Substitutions in a minibinder directed at the co-chaperone DjlA

The target is the co-chaperone protein DjlA from Desulfobacterales, or possibly one domain of it.

Target sequence: MGWMGKLVGGTIGFAIGGPLGAIFGAAFGHAFDSGAELDEKSGRQRLSTNEQHQLTFFVAAFSMLAKLVQTDGKVSPEEIDSIEGFMERDLRLTPQSRNVAVNIFRTALNAPGTFDDFAHQFHNRFHNQPQMQEVMIDILLRVAVSDGSMTASEENLILSAVKIFNFSQVRYEQLKSQYVQTADKAYAVLGCHPDDSDDQVKRCYRQRVQEYHPDKIAAKGLPDEFTRFAQDKFREIQDAWDQIKAARGIK

Starting minibinder sequence: GVEEMLEELEEMYEEFDEMVEDALEEEDLEEFEEMFKNIKDLYAKIQYLAHAILDEMQRQGIDTSETREKFAEALEENVDALFKLRRKLKKLKQ

The two are predicted to dock like this:
Amino acid sequence: MGWMGKLVGGTIGFAIGGPLGAIFGAAFGHAFDSGAELDEKSGRQRLSTNEQHQLTFFVAAFSMLAKLVQTDGKVSPEEIDSIEGFMERDLRLTPQSRNVAVNIFRTALNAPGTFDDFAHQFHNRFHNQPQMQEVMIDILLRVAVSDGSMTASEENLILSAVKIFNFSQVRYEQLKSQYVQTADKAYAVLGCHPDDSDDQVKRCYRQRVQEYHPDKIAAKGLPDEFTRFAQDKFREIQDAWDQIKAARGIK
Amino acid sequence: GVEEMLEELEEMYEEFDEMVEDALEEEDLEEFEEMFKNIKDLYAKIQYLAHAILDEMQRQGIDTSETREKFAEALEENVDALFKLRRKLKKLKQ
């Protein structure tokens, strides 16, 4: 039973704070402000440290996605389809988790906080966990390209997150290359180029594997709802390496 | 004028709600897909008119804060409806 089950089953004794906390409170306000605060009972369900990170990540992800796809207060039907596709195909959410995600997403559409506000708060929580910041950027890219090429507006927001996270521009370009339609998709998945040496490609593979290793990501506070995203990426990385090994005759 | 545009938008909100109710009861995949397409088209028109209203109010120097709040609430409801229809589409394809 993770933070999701505790949220649905009762009041959580953890406050996110800041603009993300405002969204969470607006989406699930009964869970925070119920009369449970009136007595000395400690009936609130406590979240472990990892569960607190998972909750914060989950709220941040869907809040930032809402602002990413929103242009001038509008959200097109195509952008709604992109979010649903992400939840269904990339995350494979349970009905419970999907309902929580949708509630956060639609609440965030009207939140006064900006994409940058949410990115700053996310960074403050995860500044010592660069893998979590990389997973967030990867999520944003995945959704931004899901219905075609990424718009300039969407990329400018993602680049704001890159800047706020102090994320390497070189690393960002590697992540972005995974979503470029090329004849050499396996190289793009590894974040390298067909002209790179065998040693360079192997280093890219090893780096990508470490970034998406399921056990390491889970231990750093990735919500269970994003485990399939990470597992699928891990498998995709391994498949790309196998393809390149076969093509180049590498053992 | 603004008032006439607001009346048109209210009629569109009502039409949207009726179309969503009808679609949520439809069991035929092909018919549902056509209903869903029409709902998405109406949704797009709703957003266009809502922003045209806000632009016209701003051009006339009319305070938009209350109207923006009402449109934001409607957006949440309309977006929720689209997510429900997407879930139903998935169930009909199973």
């Amino acid at each position: 039973m993770g933070w999701m089950g505790k949220l649905v089953g009762g009041t959580i004794g953890f406050a996110i704070g800041g603009p993300l906390g405002a969204i969470f409170g607006a989406a699930f306000g009964h869970a925070f402000d119920s009369g449970a605060e009136l007595d000395e009972k400690s009936g609130r369900q406590r979240l472990s440290t990892n569960e607190q990170h998972q909750l914060t990540f989950f709220v941040a992800a869907f809040s930032m996605l809402a602002k990413l796809v929103q242009t001038d207060g509008k959200v097109s039907p195509e952008e709604i389809d992109s979010i649903e596709g992400f939840m269904e195909r990339d995350l494979r959410l349970t009905p419970q988790s999907r309902n929580v995600a949708v509630n956060i997403f639609r609440t965030a559409l009207n939140a006064p906080g900006t994409f940058d506000d949410f990115a700053h708060q996310f960074h403050n929580r995860f500044h010592n966990q660069p893998q979590m910041q990389e997973v967030m950027i990867d999520i944003l890219l995945r959704v931004a390209v899901s219905d075609g090429s990424m718009t300039a507006s969407e990329e400018n927001l993602i680049l704001s997150a890159v800047k706020i996270f102090n994320f390497s521009q070189v690393r960002y370009e590697q992540l972005k290359s995974q979503y470029v339609q090329t004849a050499d998709k396996a190289y793009a998945v590894l974040g390298c180029h067909p002209d790179d040496s065998d040693d360079q490609v192997k280093r890219c593979y090893r780096q990508r594997v470490q970034e998406y290793h399921p056990d390491k990501i889970a231990a750093k506070g990735l919500p269970d709802e994003f485990t399939r995203f990470a597992q699928d990426k891990f498998r995709e990385i391994q498949d790309a390496w196998d393809q390149i090994k076969a093509a180049r005759g590498i053992k | 004028g603004v008032e006439e545009m607001l009346e048109e938008l209210e009629e569109m909100y009502e039409e949207f709600d009726e179309m969503v109710e009808d679609a949520l009861e439809e069991e035929d995949l092909e018919e549902f897909e056509e209903m869903f397409k029409n709902i998405k088209d109406l949704y797009a028109k709703i957003q266009y008119l809502a922003h045209a209203i806000l632009d016209e109010m701003q051009r006339q120097g009319i305070d938009t804060s209350e109207t923006r709040e009402k449109f934001a609430e409607a957006l949440e409801e309309n977006v929720d409806a689209l997510f429900k229809l997407r879930r139903k589409l998935k169930k009909l394809k199973q």

Every statement about binding derives from a prediction of the interface, so structures and outcomes alike are computed rather than measured.

The first round makes the substitution Ala72Gly in helix 3 of the binder, and the variant scores far above the starting design. Ala72 rests against the target's Asn110 and forms a hydrogen bond to it through its own backbone, whereas glycine hardly reaches that residue. Removing the methyl group may ease a tight approach, although the contacts alone do not explain so large a gain. This variant becomes the template, the best design so far and the basis for further substitutions.

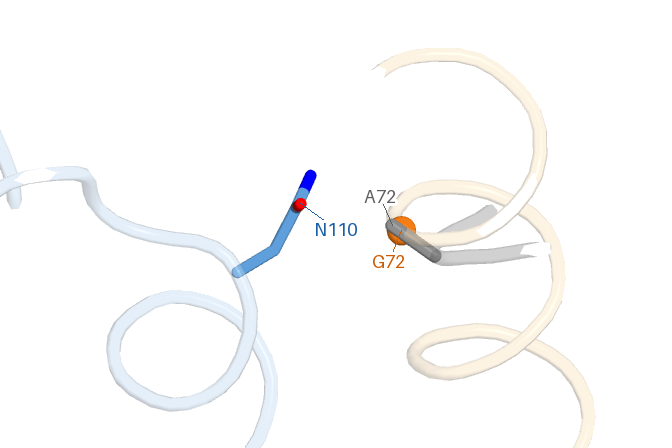
Ala72Gly beside the target's Asn110, with the old side chain in gray, the new residue in orange and the target in blue. Throughout, dashed lines are the polar contacts of just the one model drawn; the description keeps to bonds found in a majority of the models.

In the second round, Asp80Asn + Arg86Glu + Lys90Met scores far below the template. Along the template's helix 3, Asp80 lies against the target's Arg106, while Arg86 and Lys90 form salt bridges with the target's Asp81 and Glu88, respectively. The variant cannot be placed reliably on the target. Reversing one positive charge and removing another opposite an acidic surface is a plausible cause, but the individual effects cannot be separated.

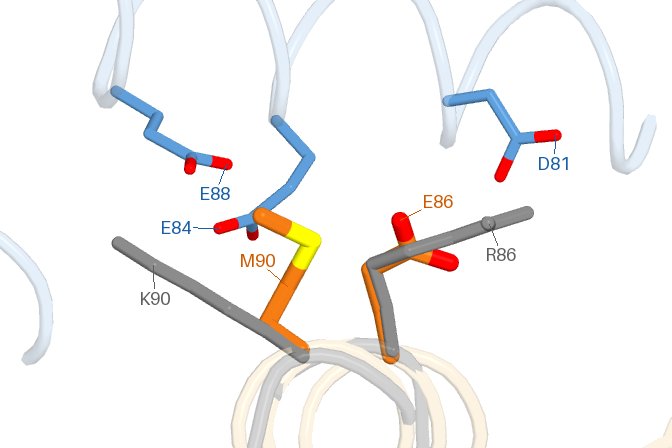
Arg86Glu + Lys90Met near the target's Asp81, Glu84 and Glu88, with the variant superimposed on the template's pose.

Glu56Ala + Gly72Val + Arg86Ala, in the third round, is predicted to be very harmful. Binder position 56, in helix 2, has no consistent target partner before or after. The binder adopts another pose, in which Val72 meets the target's Thr11 and Phe14, and Ala86 meets its Phe32. Losing the salt bridge from Arg86, or placing a branched side chain at position 72, could each disfavor the original site.

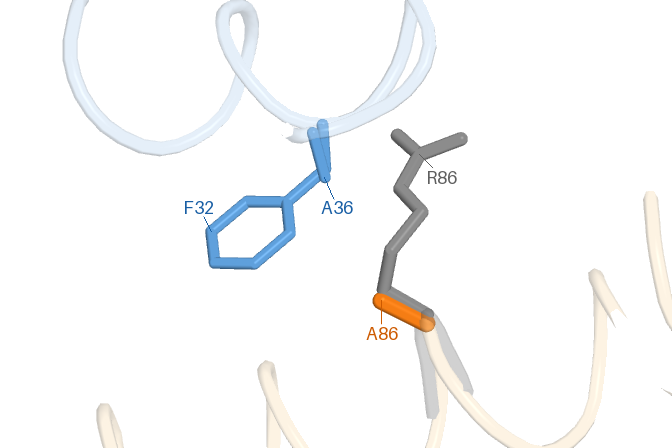
Arg86Ala near the target's Phe32 and Ala36, with the template superimposed on the variant's pose.

The fourth round tests Gly72Lys alone, which scores far below the template. Lysine restores the contact and backbone hydrogen bond that alanine made with the target's Asn110, while the binder's Val79 loses contact with the target's Phe105. A side chain here may therefore disturb how helix 3 sits, at a cost that the hydrogen bond does not repay.

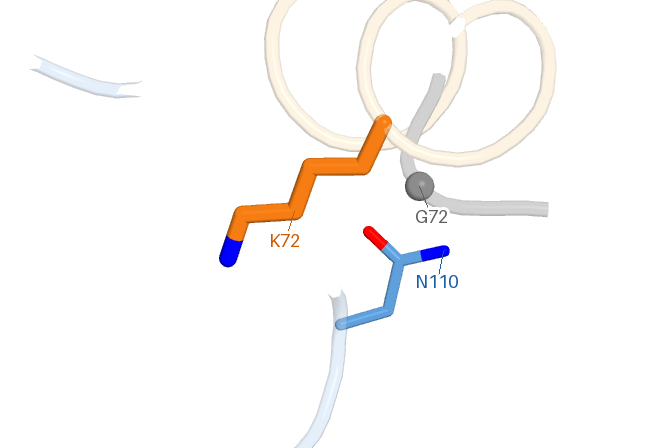
Gly72Lys beside the target's Asn110.

With Gln47Val, the fifth round produces a large predicted loss. In helix 2 of the template, Gln47 lies along the target's Lys74 and hydrogen bonds to the backbone of its Val75, both in a loop. The valine side chain is shorter and cannot form that bond. The binder is modelled in a different pose, with Val47 against the target's Ala22 and Gly25, which suggests that the glutamine helps to hold helix 2 on the loop.

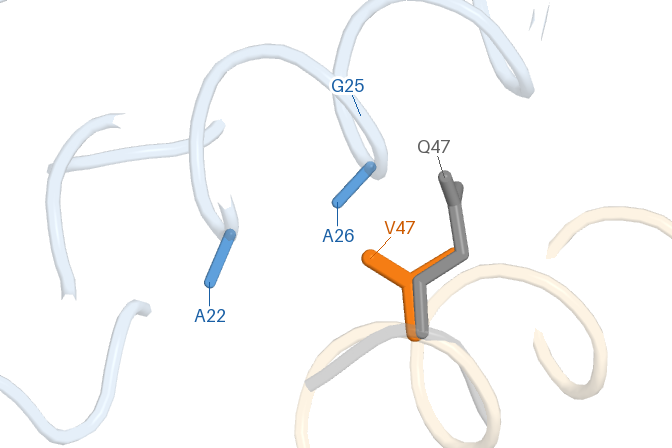
Gln47Val near the target's Ala22, Gly25 and Ala26, with the template superimposed on the variant's pose.

The sixth round combines Tyr43Asn + Asp80Leu + Phe83Val and scores far below the template. The binder's Tyr43 ordinarily hydrogen bonds to the target backbone at Val75 and touches the target's Pro77 and Ile80. Its Phe83 sits in a largely hydrophobic target patch formed by Ile80, Ile83, Glu84, Met87, Val102 and Phe105. No dependable pose emerges for the variant. Removing both rings probably sacrifices much packing, although the leucine introduced opposite the target's Arg106 may also contribute.

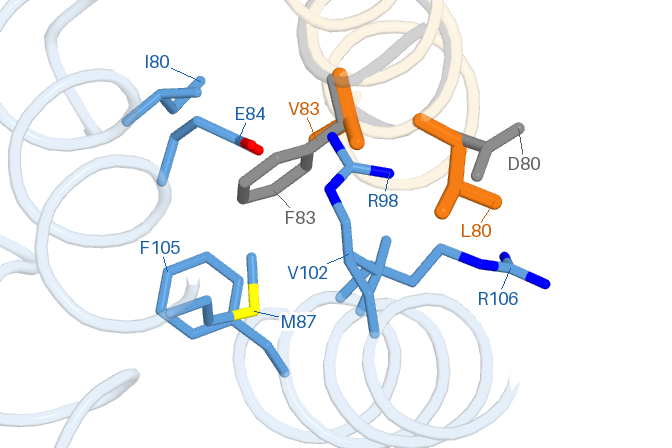
Asp80Leu + Phe83Val superimposed on the template's pose, near target residues including Met87, Val102, Phe105 and Arg106.

In the seventh round, Gly72His is predicted to be very harmful. Like alanine and lysine, histidine touches the target's Asn110 and bonds to it through the binder backbone. Since three chemically different side chains share these contacts and all fare much worse than glycine, the likely preference is for no side chain at all.

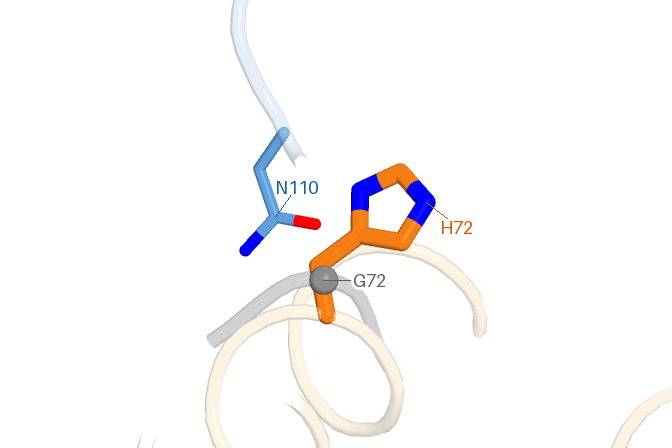
Gly72His beside the target's Asn110.

The eighth round introduces Tyr43Phe + Tyr48Asp + Asp80Tyr, which scores above the template. In helix 2, Phe43 gives up the tyrosine's hydrogen bond and its contact with the target's Ile80, and lies against the target's Val75 and Pro77. Asp48 forms a salt bridge with the target's Lys74, which Tyr48 only grazed. In helix 3, Tyr80 keeps the contact with the target's Arg106 and also reaches its Val102. That arginine exchanges a salt bridge with the binder's Glu76 for one with Glu77, and gains contact with the binder's Val79. Both the charge pairing at the loop and the added aromatic surface could help, but neither is tested alone. All three substitutions join Gly72 in the new template.

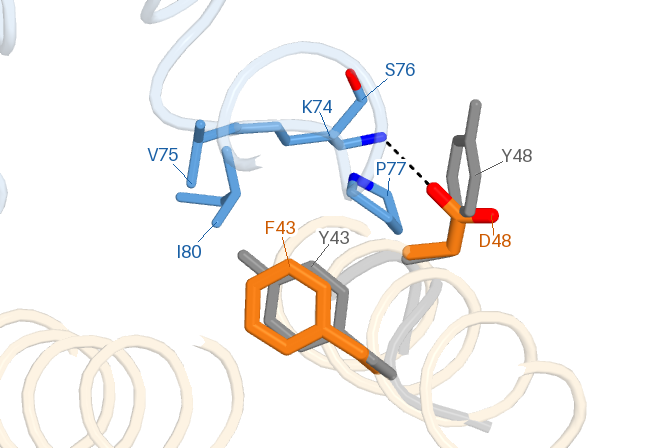
Tyr43Phe + Tyr48Asp beside the target's Lys74, Val75, Ser76, Pro77 and Ile80.

Asp48Arg + Glu76Asp + Leu82Ala scores far below this template in the ninth round. Arginine puts a positive charge where Asp48 paired with the target's Lys74. In helix 3, aspartate shortens a side chain that reached the target's Arg106, Thr107 and Asn110, and alanine removes most of one that covered the target's Ile80. Any of these could matter, and the variant's placement is too uncertain to show new contacts.

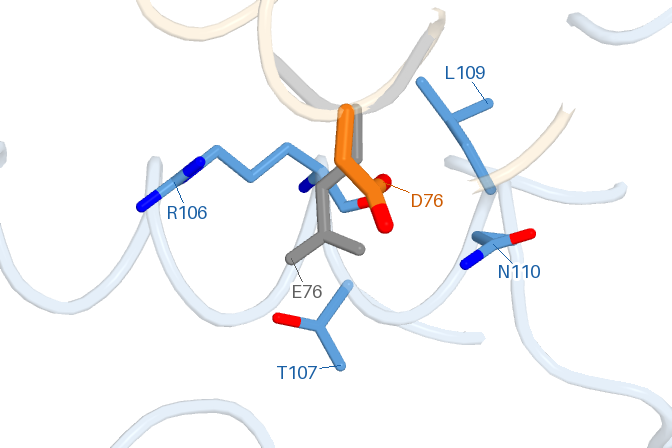
Glu76Asp superimposed on the template's pose, near the target's Arg106, Thr107, Leu109 and Asn110.

The tenth round, Phe43Thr + Ala44Phe + Glu77Asp, is predicted to do substantial harm. Thr43 has no lasting contact with the target, whereas the neighboring Phe44 meets the target's Ser76 and Pro77, the latter only brushed by alanine. Asp77 preserves the salt bridge to the target's Arg106, but the binder's Val79 parts from that arginine, and its Glu76 from the target's Thr107. The new ring apparently cannot offset the combined losses.

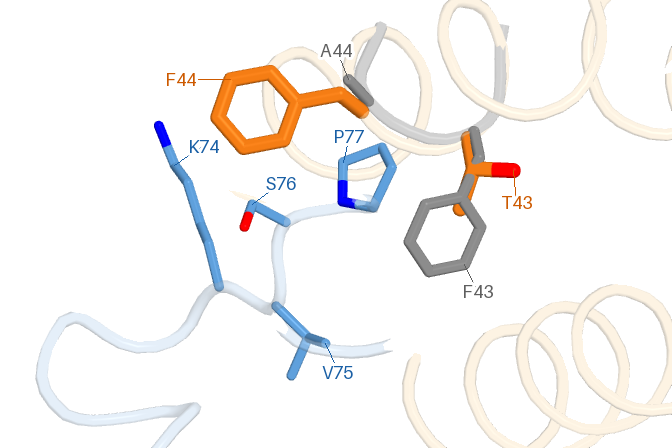
Phe43Thr + Ala44Phe beside the target's Lys74, Val75, Ser76 and Pro77.

In the eleventh round, Phe83Ile scores below the template. Isoleucine still touches the target's Ile80, Glu84 and Val102, but no longer its Ile83, Met87 or Phe105, and the backbone hydrogen bond to its Arg98 disappears. The binder's Val79 also loses Phe105, and its Arg86 approaches the like-charged Arg89 of the target. New contacts from the binder's Phe43 and Leu82 do not compensate. Hydrophobic character alone seems insufficient without the reach of the ring.

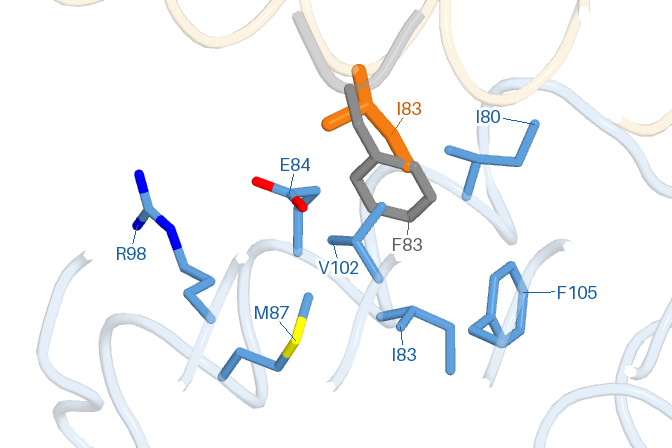
Phe83Ile among the target's Ile80, Ile83, Glu84, Met87, Arg98, Val102 and Phe105.

The twelfth round tests Glu76Asp + Phe83Tyr + Arg87Leu, and the result falls far below the template. Leucine removes a positive binder charge near the target's Arg98, which might be expected to help, yet no reliable pose is obtained. The tyrosine hydroxyl may fit poorly in the hydrophobic patch, or Asp76 may be too short to keep the hydrogen bond to the target's Asn110.

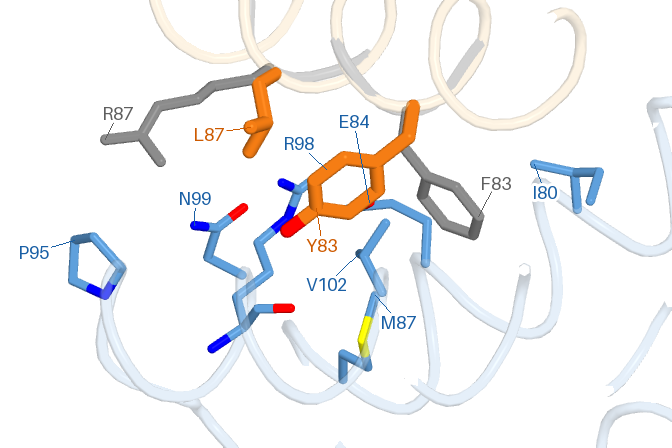
Phe83Tyr + Arg87Leu superimposed on the template's pose, near target residues including Met87, Pro95, Arg98 and Val102.

His51Trp, in the thirteenth round, is predicted to be harmless, scoring about level with the template. His51 in helix 2 touches the target's Asp72 and Lys74 and hydrogen bonds to the backbone of the former. Tryptophan loses the bond and lies over the target's Gly73 and Lys74, where its broader ring may make up the difference. The template keeps histidine.

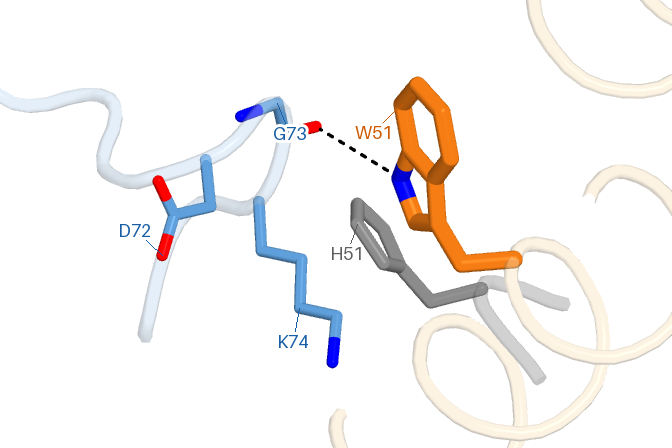
His51Trp beside the target's Asp72, Gly73 and Lys74.

In the fourteenth round, Phe83Val on its own scores far below the template. Valine is smaller than isoleucine and presumably fills still less of the patch around the target's Met87 and Phe105, though no trustworthy pose is available to confirm this. The substitution could thus account for the sixth round's result, without showing that its partners there are harmless.

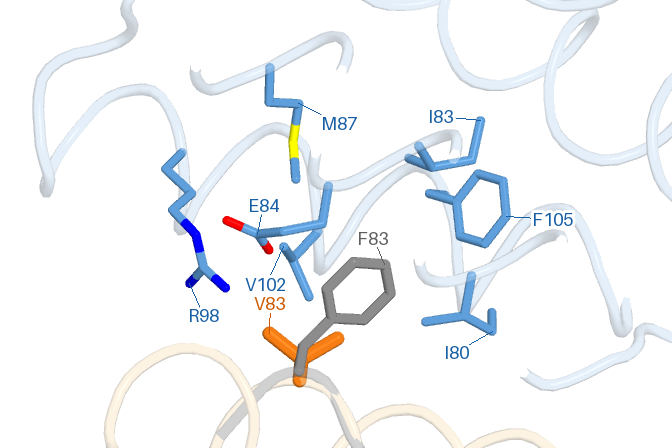
Phe83Val superimposed on the template's pose, among target residues including Ile80, Ile83, Met87, Val102 and Phe105.

The fifteenth round makes Phe83Asn, which is predicted to be very harmful. The binder's position on the target again becomes uncertain. A small polar amide probably both underfills the space left by phenylalanine and is costly to bury among nonpolar side chains.

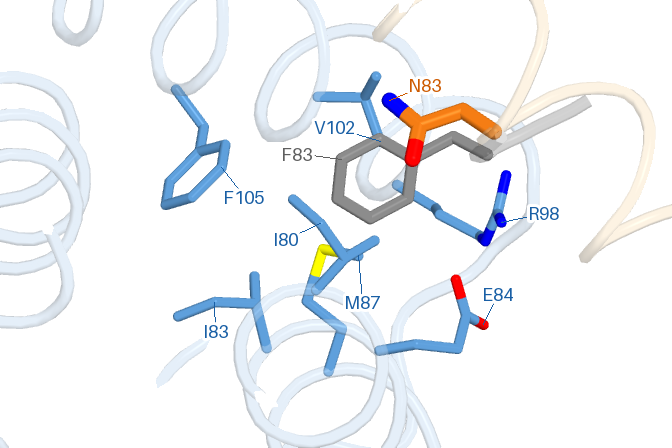
Phe83Asn superimposed on the template's pose, among target residues including Ile80, Ile83, Met87, Val102 and Phe105.

The best design overall is the template from the eighth round, carrying Tyr43Phe + Tyr48Asp + Ala72Gly + Asp80Tyr. It scores far above the starting design, and its interface is predicted with confidence.

Final sequence: GVEEMLEELEEMYEEFDEMVEDALEEEDLEEFEEMFKNIKDLFAKIQDLAHAILDEMQRQGIDTSETREKFGEALEENVYALFKLRRKLKKLKQ

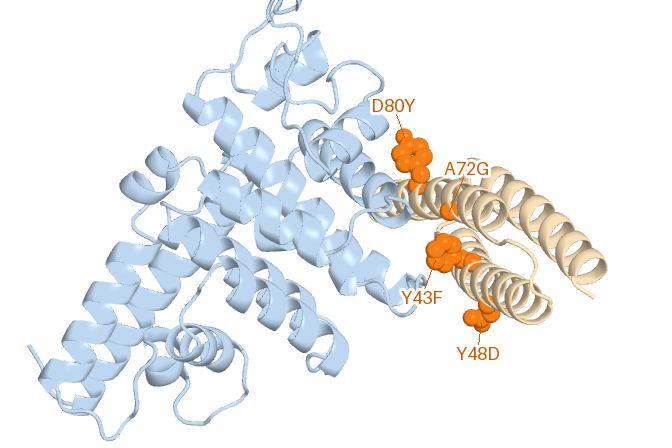
The final complex, with the target in pale blue, the binder in pale orange and the side chains that differ from the start as orange spheres.

Taken together, the predictions favor a binder whose helix 3 places Phe83 in the target's hydrophobic patch, accompanied by the nonpolar Val79 and Leu82, and presents Gly72 to the target's Asn110. Around this core, the favored design matches charges, with Lys40, Arg86 and Lys90 facing the target's acidic Asp81, Glu84 and Glu88, and Glu76 and Glu77 facing its Arg106, although none of these is tested singly. On helix 2, the predictions favor Gln47 for bonding to the backbone of the target's loop, and accept either histidine or tryptophan at position 51. Aromatic residues at binder positions 43 and 80 and an acid at 48 are supported as a group. The predictions most clearly disfavor a side chain at binder position 72, a smaller residue at 83, whether aliphatic or polar, and valine at 47. With less certainty, they also argue against shortening the binder's Glu76 or reversing the charges that pair with the target.